# Nanobody mutations at the interface with a staphylococcal phosphopantetheinyl transferase domain

Target, a 4'-phosphopantetheinyl transferase domain-containing protein from Staphylococcus: MILIVNLEKMTTAITKQLAHKQYLFKRNHTKHHYKSNENQHCIGELLVHYGLKTMYQLDPLDWQFKFGAYGKPYIDTPQPVFISLSYSGKYVACAFDQSEIGLDIENLSTIEWQRLKMQFTNEEAQWIDNETQFYMIWTQKEAYAKLTGKGLSEGVATNNVLEPLYFHGQPVAFQTQIKDTLMIQLCQAAPCTQTPMIEVDVATLLK

Starting binder, a 113-residue nanobody (VHH): DVQLVESGGGLVQPGGSLRLSCAASESISSINPMAWYRQGPGEQRELVAVILSDGIASYADSVKGRFTISRDNAKNMVYLLMSNLRPEDTAVYYCNRYGGRPWGQGTQVTVSS

The site on the target combines a helical stretch around Tyr50, Thr54 and Met55 with the strand residues Met1, Asp97, Met197 and Ile198 and the loop residues Gln57 and Pro196. The starting binder meets it with all three CDRs and framework Leu47. Numbering runs sequentially along each chain and follows no antibody scheme.

All structures and binding outcomes here are computed, not measured. Each mutant is built on and compared with the reference, the best design up to that point.

## L52F

Binder Leu52, in CDR2, nestles among target Met1, Tyr50, Met55 and Ile198. Predicted affinity with L52F is severely compromised, and the starting design remains the reference. The mutant cannot be placed reliably on the target, so the idea that a rigid ring fits poorly in this hydrophobic patch is only an inference.

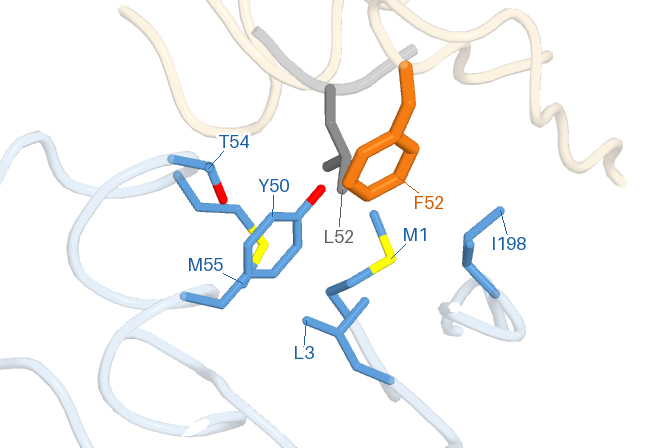
L52F, with the old side chain in gray, the new one in orange and target residues, including Met1, Tyr50, Met55 and Ile198, in blue. In every panel, a dashed line is a polar contact in that particular model; the text goes by what most predictions agree on, which may be fewer bonds.

## I56N

Binder Ile56, in CDR2, only grazes target Tyr50, Ile198 and Glu199. The I56N mutant should bind more avidly than the reference, according to the prediction, and takes its place. Asn56 forms a hydrogen bond to target Tyr50. A small amide probably makes better use of the tyrosine's polar edge than a loosely seated hydrocarbon does.

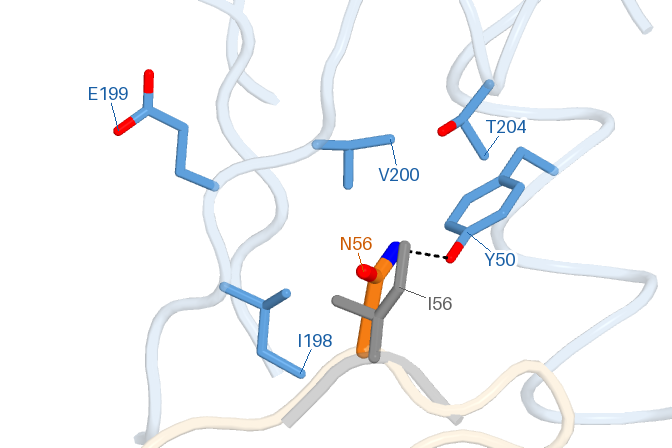
I56N beside target Tyr50, Ile198 and Glu199.

## G99K

Binder Gly99, in CDR3, has no lasting contact with the target. Were the binder to take on G99K, the expected result would be improved binding, so the mutation is carried forward. Lys99 makes a salt bridge with target Asp97. The long, positively charged side chain appears to extend the interface to a carboxylate that glycine leaves unused.

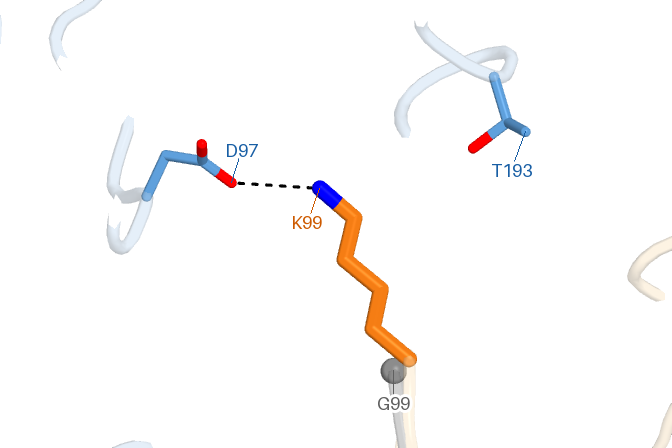
G99K with target Asp97 and Thr193.

## A57T+Y98L

Binder Ala57, in CDR2, brushes target Ile198, while Tyr98, in CDR3, rests against target Met1 and Pro196. Applied to the reference, A57T+Y98L strongly disfavors predicted binding and is dropped.

Thr57 keeps the same marginal contact. Leu98 still meets target Pro196, but both it and binder Leu52 lose target Met1. Removing the broad aromatic ring is the likelier cause, although the pair does not separate the two mutations.

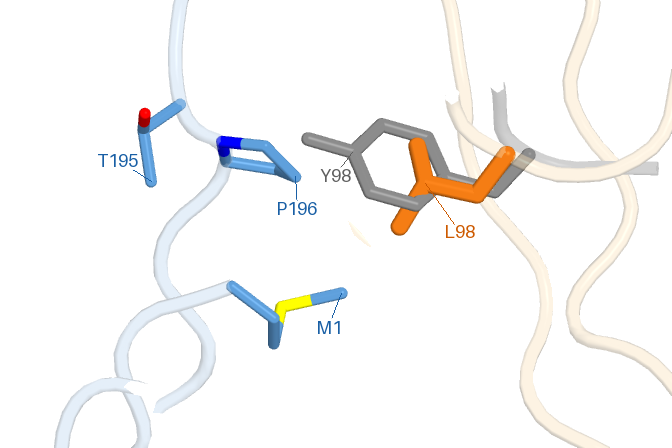
Y98L with target Met1, Thr195 and Pro196.

## L52M+D54P

In CDR2, binder Leu52 now contacts target Met1, Tyr50, Thr54, Met55 and Ile198. Binder Asp54 lies against target Tyr50 and Thr54 and hydrogen-bonds to the tyrosine. With L52M+D54P, the modelled binder ends up binding far worse, and neither mutation is kept.

Met52 retains only target Tyr50 and Ile198, and Pro54 merely skims target Thr204. The hydrogen bonds to target Tyr50 and the Thr54 backbone disappear, while binder Asn56 turns to the backbone of target Glu199. This suggests a rearranged CDR2, to which proline's constrained backbone and methionine's different shape could both contribute.

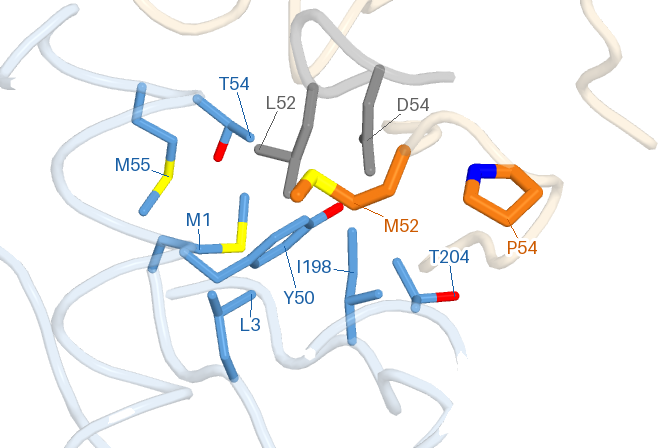
L52M+D54P among target Tyr50, Thr54, Ile198 and Thr204.

## L52F with Asn56 and Lys99 in place

Binder Leu52, seated between the target's helix and its strand residues Met1 and Ile198, again becomes phenylalanine, now in a reference carrying I56N+G99K. Computed affinity for L52F is heavily compromised, and leucine stays.

The ring keeps most of leucine's partners but loses target Thr54. Binder Ser53 and Asp54 also lose their hydrogen bonds to target Thr54 and Tyr50, respectively. The extra bulk seems to be accommodated at the expense of these polar neighbors, and new contacts from binder Asn32 and Asn56 do not compensate.

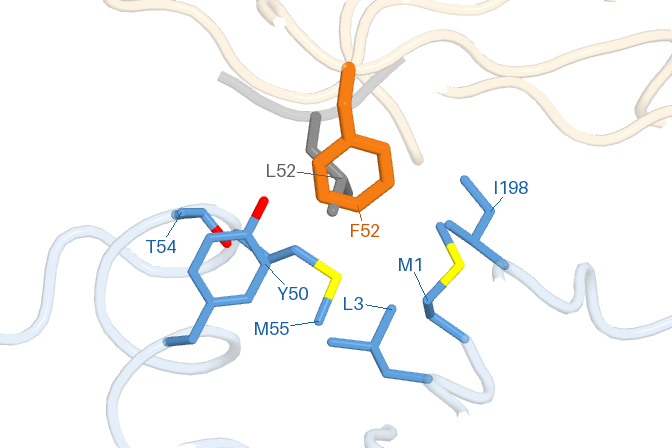
L52F among target Met1, Tyr50, Thr54, Met55 and Ile198.

## D54N

Binder Asp54, which hydrogen-bonds to target Tyr50 and touches target Thr54, becomes a neutral amide of nearly the same shape. Were the binder to take on D54N, the predicted result would be a large loss of binding, so the reference stands.

Asn54 leaves both partners and is left with faint contacts to target Val200 and Thr204. The pose shifts, and binder Leu52 loses target Met1 and Thr54. Since size hardly changes, the charged carboxylate, a strong acceptor for a tyrosine hydroxyl, is probably what matters.

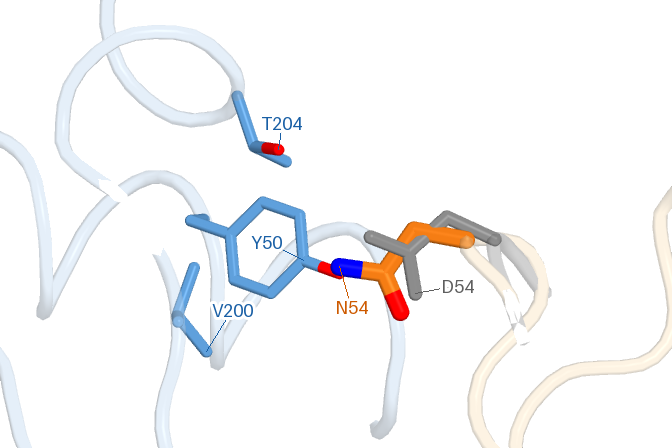
D54N with target Tyr50, Val200 and Thr204, the old binder superimposed on the new pose.

## N32Y

Binder Asn32, in CDR1, has no consistent partner on the target. Applied to the reference, N32Y is predicted to be roughly binding-neutral and is not adopted. Tyr32 makes only a glancing contact with target Met55, which suggests room for a large side chain but little for it to grip.

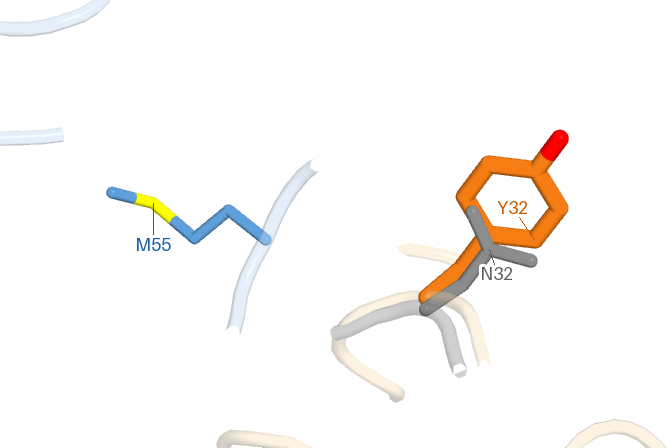
N32Y near target Met55.

## K99I

Binder Lys99 forms the CDR3 salt bridge with target Asp97. As for K99I, the binder is expected to end up binding much worse, and lysine is retained. Ile99 leans against target Gln98 but cannot pair with the carboxylate. Together with G99K, this points to charge pairing, more than mere side-chain bulk, as the value of lysine.

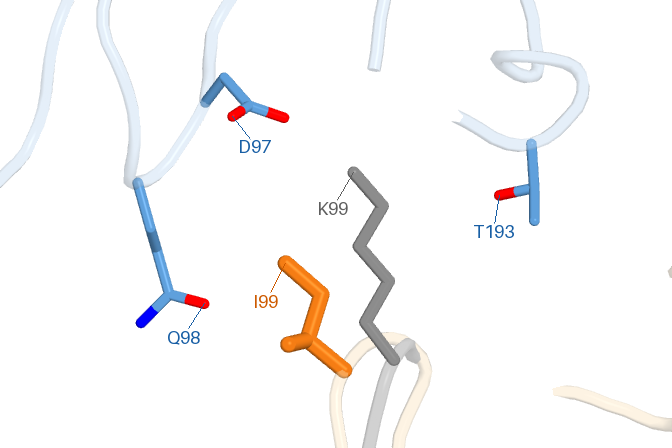
K99I with target Asp97, Gln98 and Thr193.

## N32G

Binder Asn32, still without a steady partner, loses its side chain altogether. Predicted affinity for N32G is improved, and this mutant becomes the reference.

Gly32 lightly touches target Thr54, Met55 and Gln57, while binder Ile31 loosens its contact with Gln57. These contacts do not readily explain the gain. Glycine may let CDR1 adopt a backbone shape that is harder for both asparagine and tyrosine.

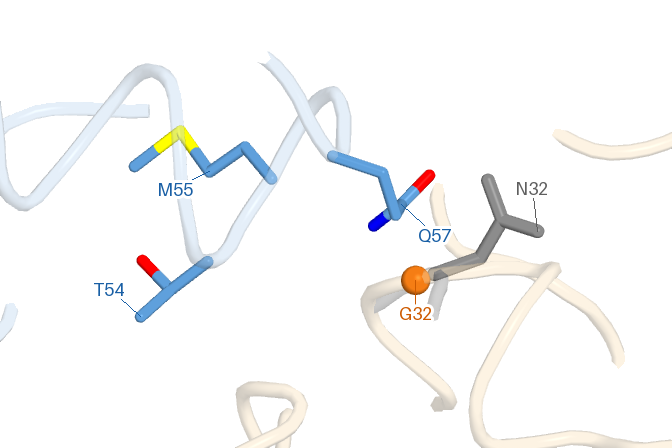
N32G beside target Thr54, Met55 and Gln57.

## R101G

Binder Arg101, in CDR3, makes no sustained contact with the target. The R101G mutant is predicted to bind about as well as the reference, which stays unchanged. Gly101 likewise finds no partner, so the position seems peripheral. Binder Leu52 loses target Met55 at no evident cost.

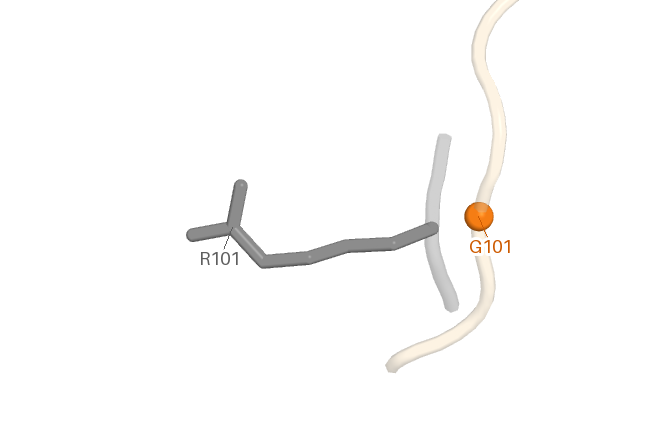
R101G, with no target residue near enough to be drawn.

## D54Y

Binder Asp54, lying against target Thr54 and hydrogen-bonded to target Tyr50, is replaced by a large aromatic residue. Taking on D54Y would bring a steep loss of computed binding, and the mutation is discarded. No dependable complex emerges. Loss of the carboxylate is a plausible cause, as with asparagine, and crowding may add to it.

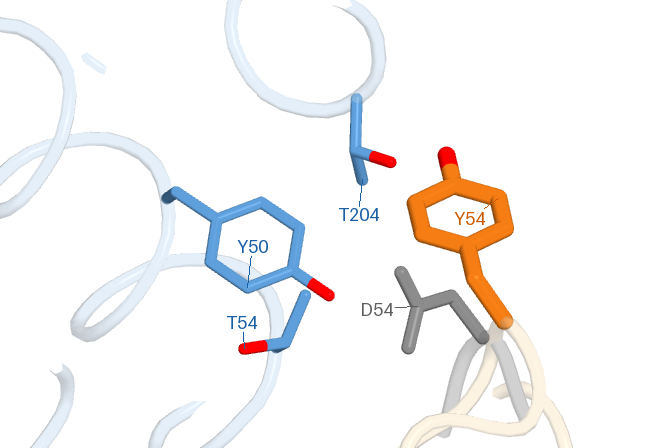
D54Y with target Tyr50, Thr54 and Thr204.

## D54N+N56I

Binder Asp54 and Asn56 both hydrogen-bond to target Tyr50, and they touch target Thr54 and Ile198, respectively. Applied to the reference, D54N+N56I sharply disfavors modelled binding and is not kept.

The binder's position is too uncertain for contacts to be assigned. The result does agree with the earlier single mutants, which favor aspartate at 54 and asparagine at 56, probably for their bonds to that tyrosine.

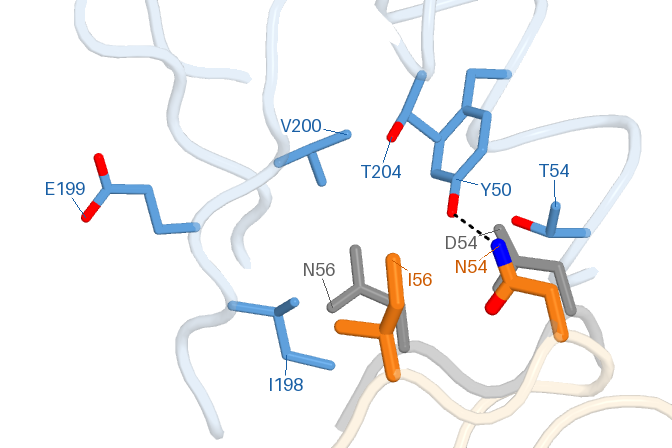
D54N+N56I around target Tyr50, Thr54 and Ile198.

## I31T+S58V

Binder Ile31, in CDR1, now just reaches target Gln57. Binder Ser58, in CDR2, hydrogen-bonds to the backbone of target Met197 and sits against Ile198. With I31T+S58V, the binder ends up binding worse in the prediction, so the reference holds.

Thr31 has no stable contact. Val58 still meets target Ile198 but, lacking a hydroxyl, loses the hydrogen bond. Binder Leu52 and Asn56 also lose target Met1 and Ile198, respectively. The missing bond is a reasonable explanation, though I31T may share the blame.

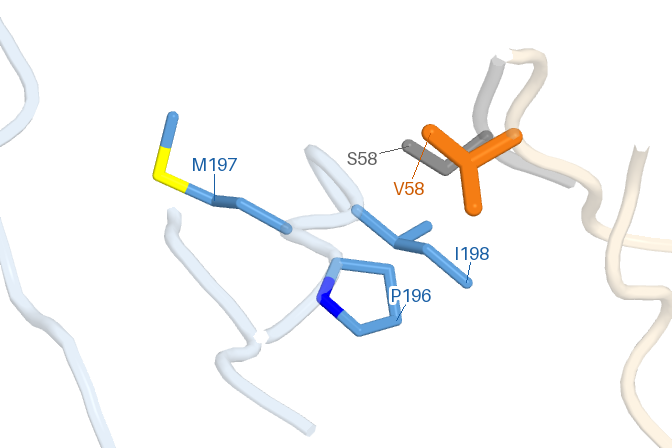
S58V alongside target Pro196, Met197 and Ile198.

## P33A+R101G

Binder Pro33, in CDR1, rests on target Met1 and Met55, while binder Arg101 has no regular partner. Predicted affinity for P33A+R101G is improved, and both mutations enter the reference.

Ala33 stays against target Met55 and makes backbone-to-backbone hydrogen bonds with target Thr54 and Met55. Binder Ser53 now pairs its own backbone with that of target Thr54. Binder Tyr98 gains target Met55, while Leu52 gives up Met1 and Met55.

Replacing proline frees a backbone NH and relaxes the loop, which plausibly allows the new bonding. Because R101G alone is about neutral on the same reference, P33A is the likely source of the gain.

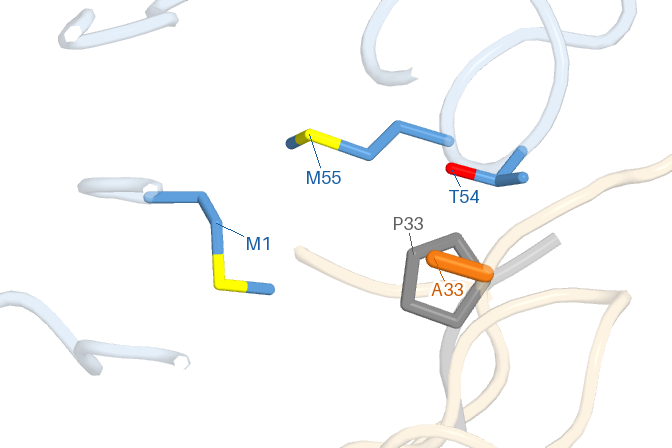
P33A with target Met1, Thr54 and Met55.

## V50I+L52F

Both mutations enlarge CDR2 side chains. Binder Val50 contacts target Met1 and Pro196, and binder Leu52 contacts target Tyr50, Thr54 and Ile198. The V50I+L52F mutant is expected to bind far less avidly than the reference and is set aside.

Phe52 adds target Met1, Leu3 and Met55, and binder Ser53 gains hydrogen bonds. However, binder Ile50 loses target Pro196, Asn56 loses target Ile198, and Tyr98 loses target Met55. These mixed changes do not explain so large a drop. Poor fit of the ring would match both L52F single mutants, while the role of V50I remains unresolved.

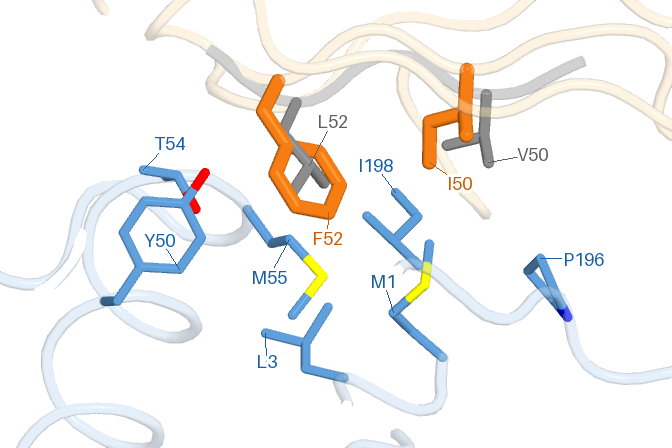
V50I+L52F among target Met1, Leu3, Tyr50, Met55, Pro196 and Ile198.

## Y98R

Binder Tyr98, in CDR3, covers target Met1, Met55 and Pro196. Were the binder to take on Y98R, the result would be a major loss of predicted binding, so tyrosine remains.

Arg98 holds no persistent contact, and a new hydrogen bond from binder Ser53 to target Gln57 does not offset this. A charged, strongly hydrated group is probably a poor substitute for an aromatic face on this nonpolar surface.

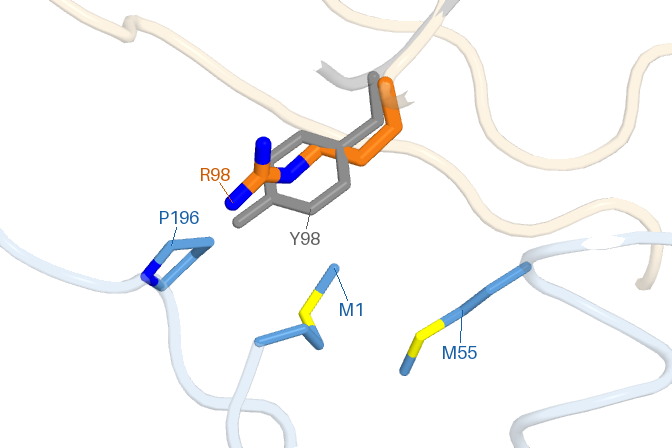
Y98R with target Met1, Met55 and Pro196.

## The final design: N32G+P33A+I56N+G99K+R101G

The best design overall is the reference that results from P33A+R101G. It is predicted to bind far better than the starting nanobody, and its interface is modelled with confidence.

Final sequence: DVQLVESGGGLVQPGGSLRLSCAASESISSIGAMAWYRQGPGEQRELVAVILSDGNASYADSVKGRFTISRDNAKNMVYLLMSNLRPEDTAVYYCNRYKGGPWGQGTQVTVSS

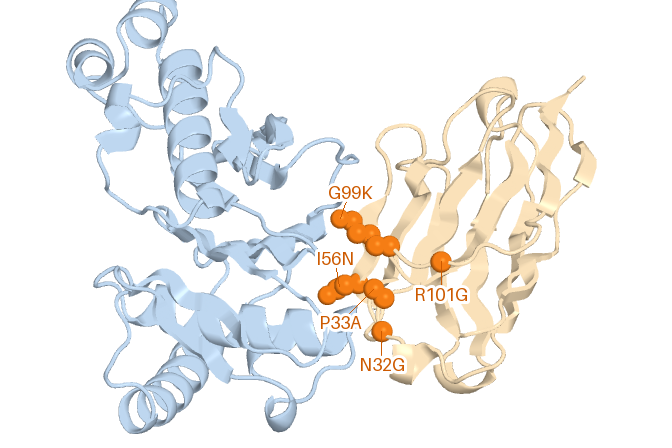
The whole final complex, with the target in pale blue, the binder in pale orange and the side chains that differ from the start as orange spheres.

## What this target wants from a binder

The predictions favor a CDR2 that combines moderate hydrophobic bulk with short polar side chains. Binder Leu52 sits against target Tyr50, Thr54 and Ile198, while a carboxylate at 54 and an amide at 56 hydrogen-bond to the tyrosine. Binder Ser53 and Ser58 engage the target backbone, although the case for Ser58 rests on a paired mutation. Binder Leu47 and Val50 cover target Pro196, but neither they nor Ser53 are tested individually.

In CDR3, the predictions favor an aromatic Tyr98 over target Met1, Met55 and Pro196, and a positive Lys99 opposite target Asp97. In CDR1, they favor small residues, Gly32 and Ala33, with the backbone at 33 free to bond to the target helix. Binder position 101 appears indifferent between arginine and glycine.

The binder changes to avoid, on these predictions, are phenylalanine at 52, loss of the carboxylate at 54, isoleucine at 56 or 99, and arginine or probably leucine at 98. Added bulk in CDR2 can reach more of the target and still lower predicted binding, so a new contact should be weighed against the neighboring contacts it displaces.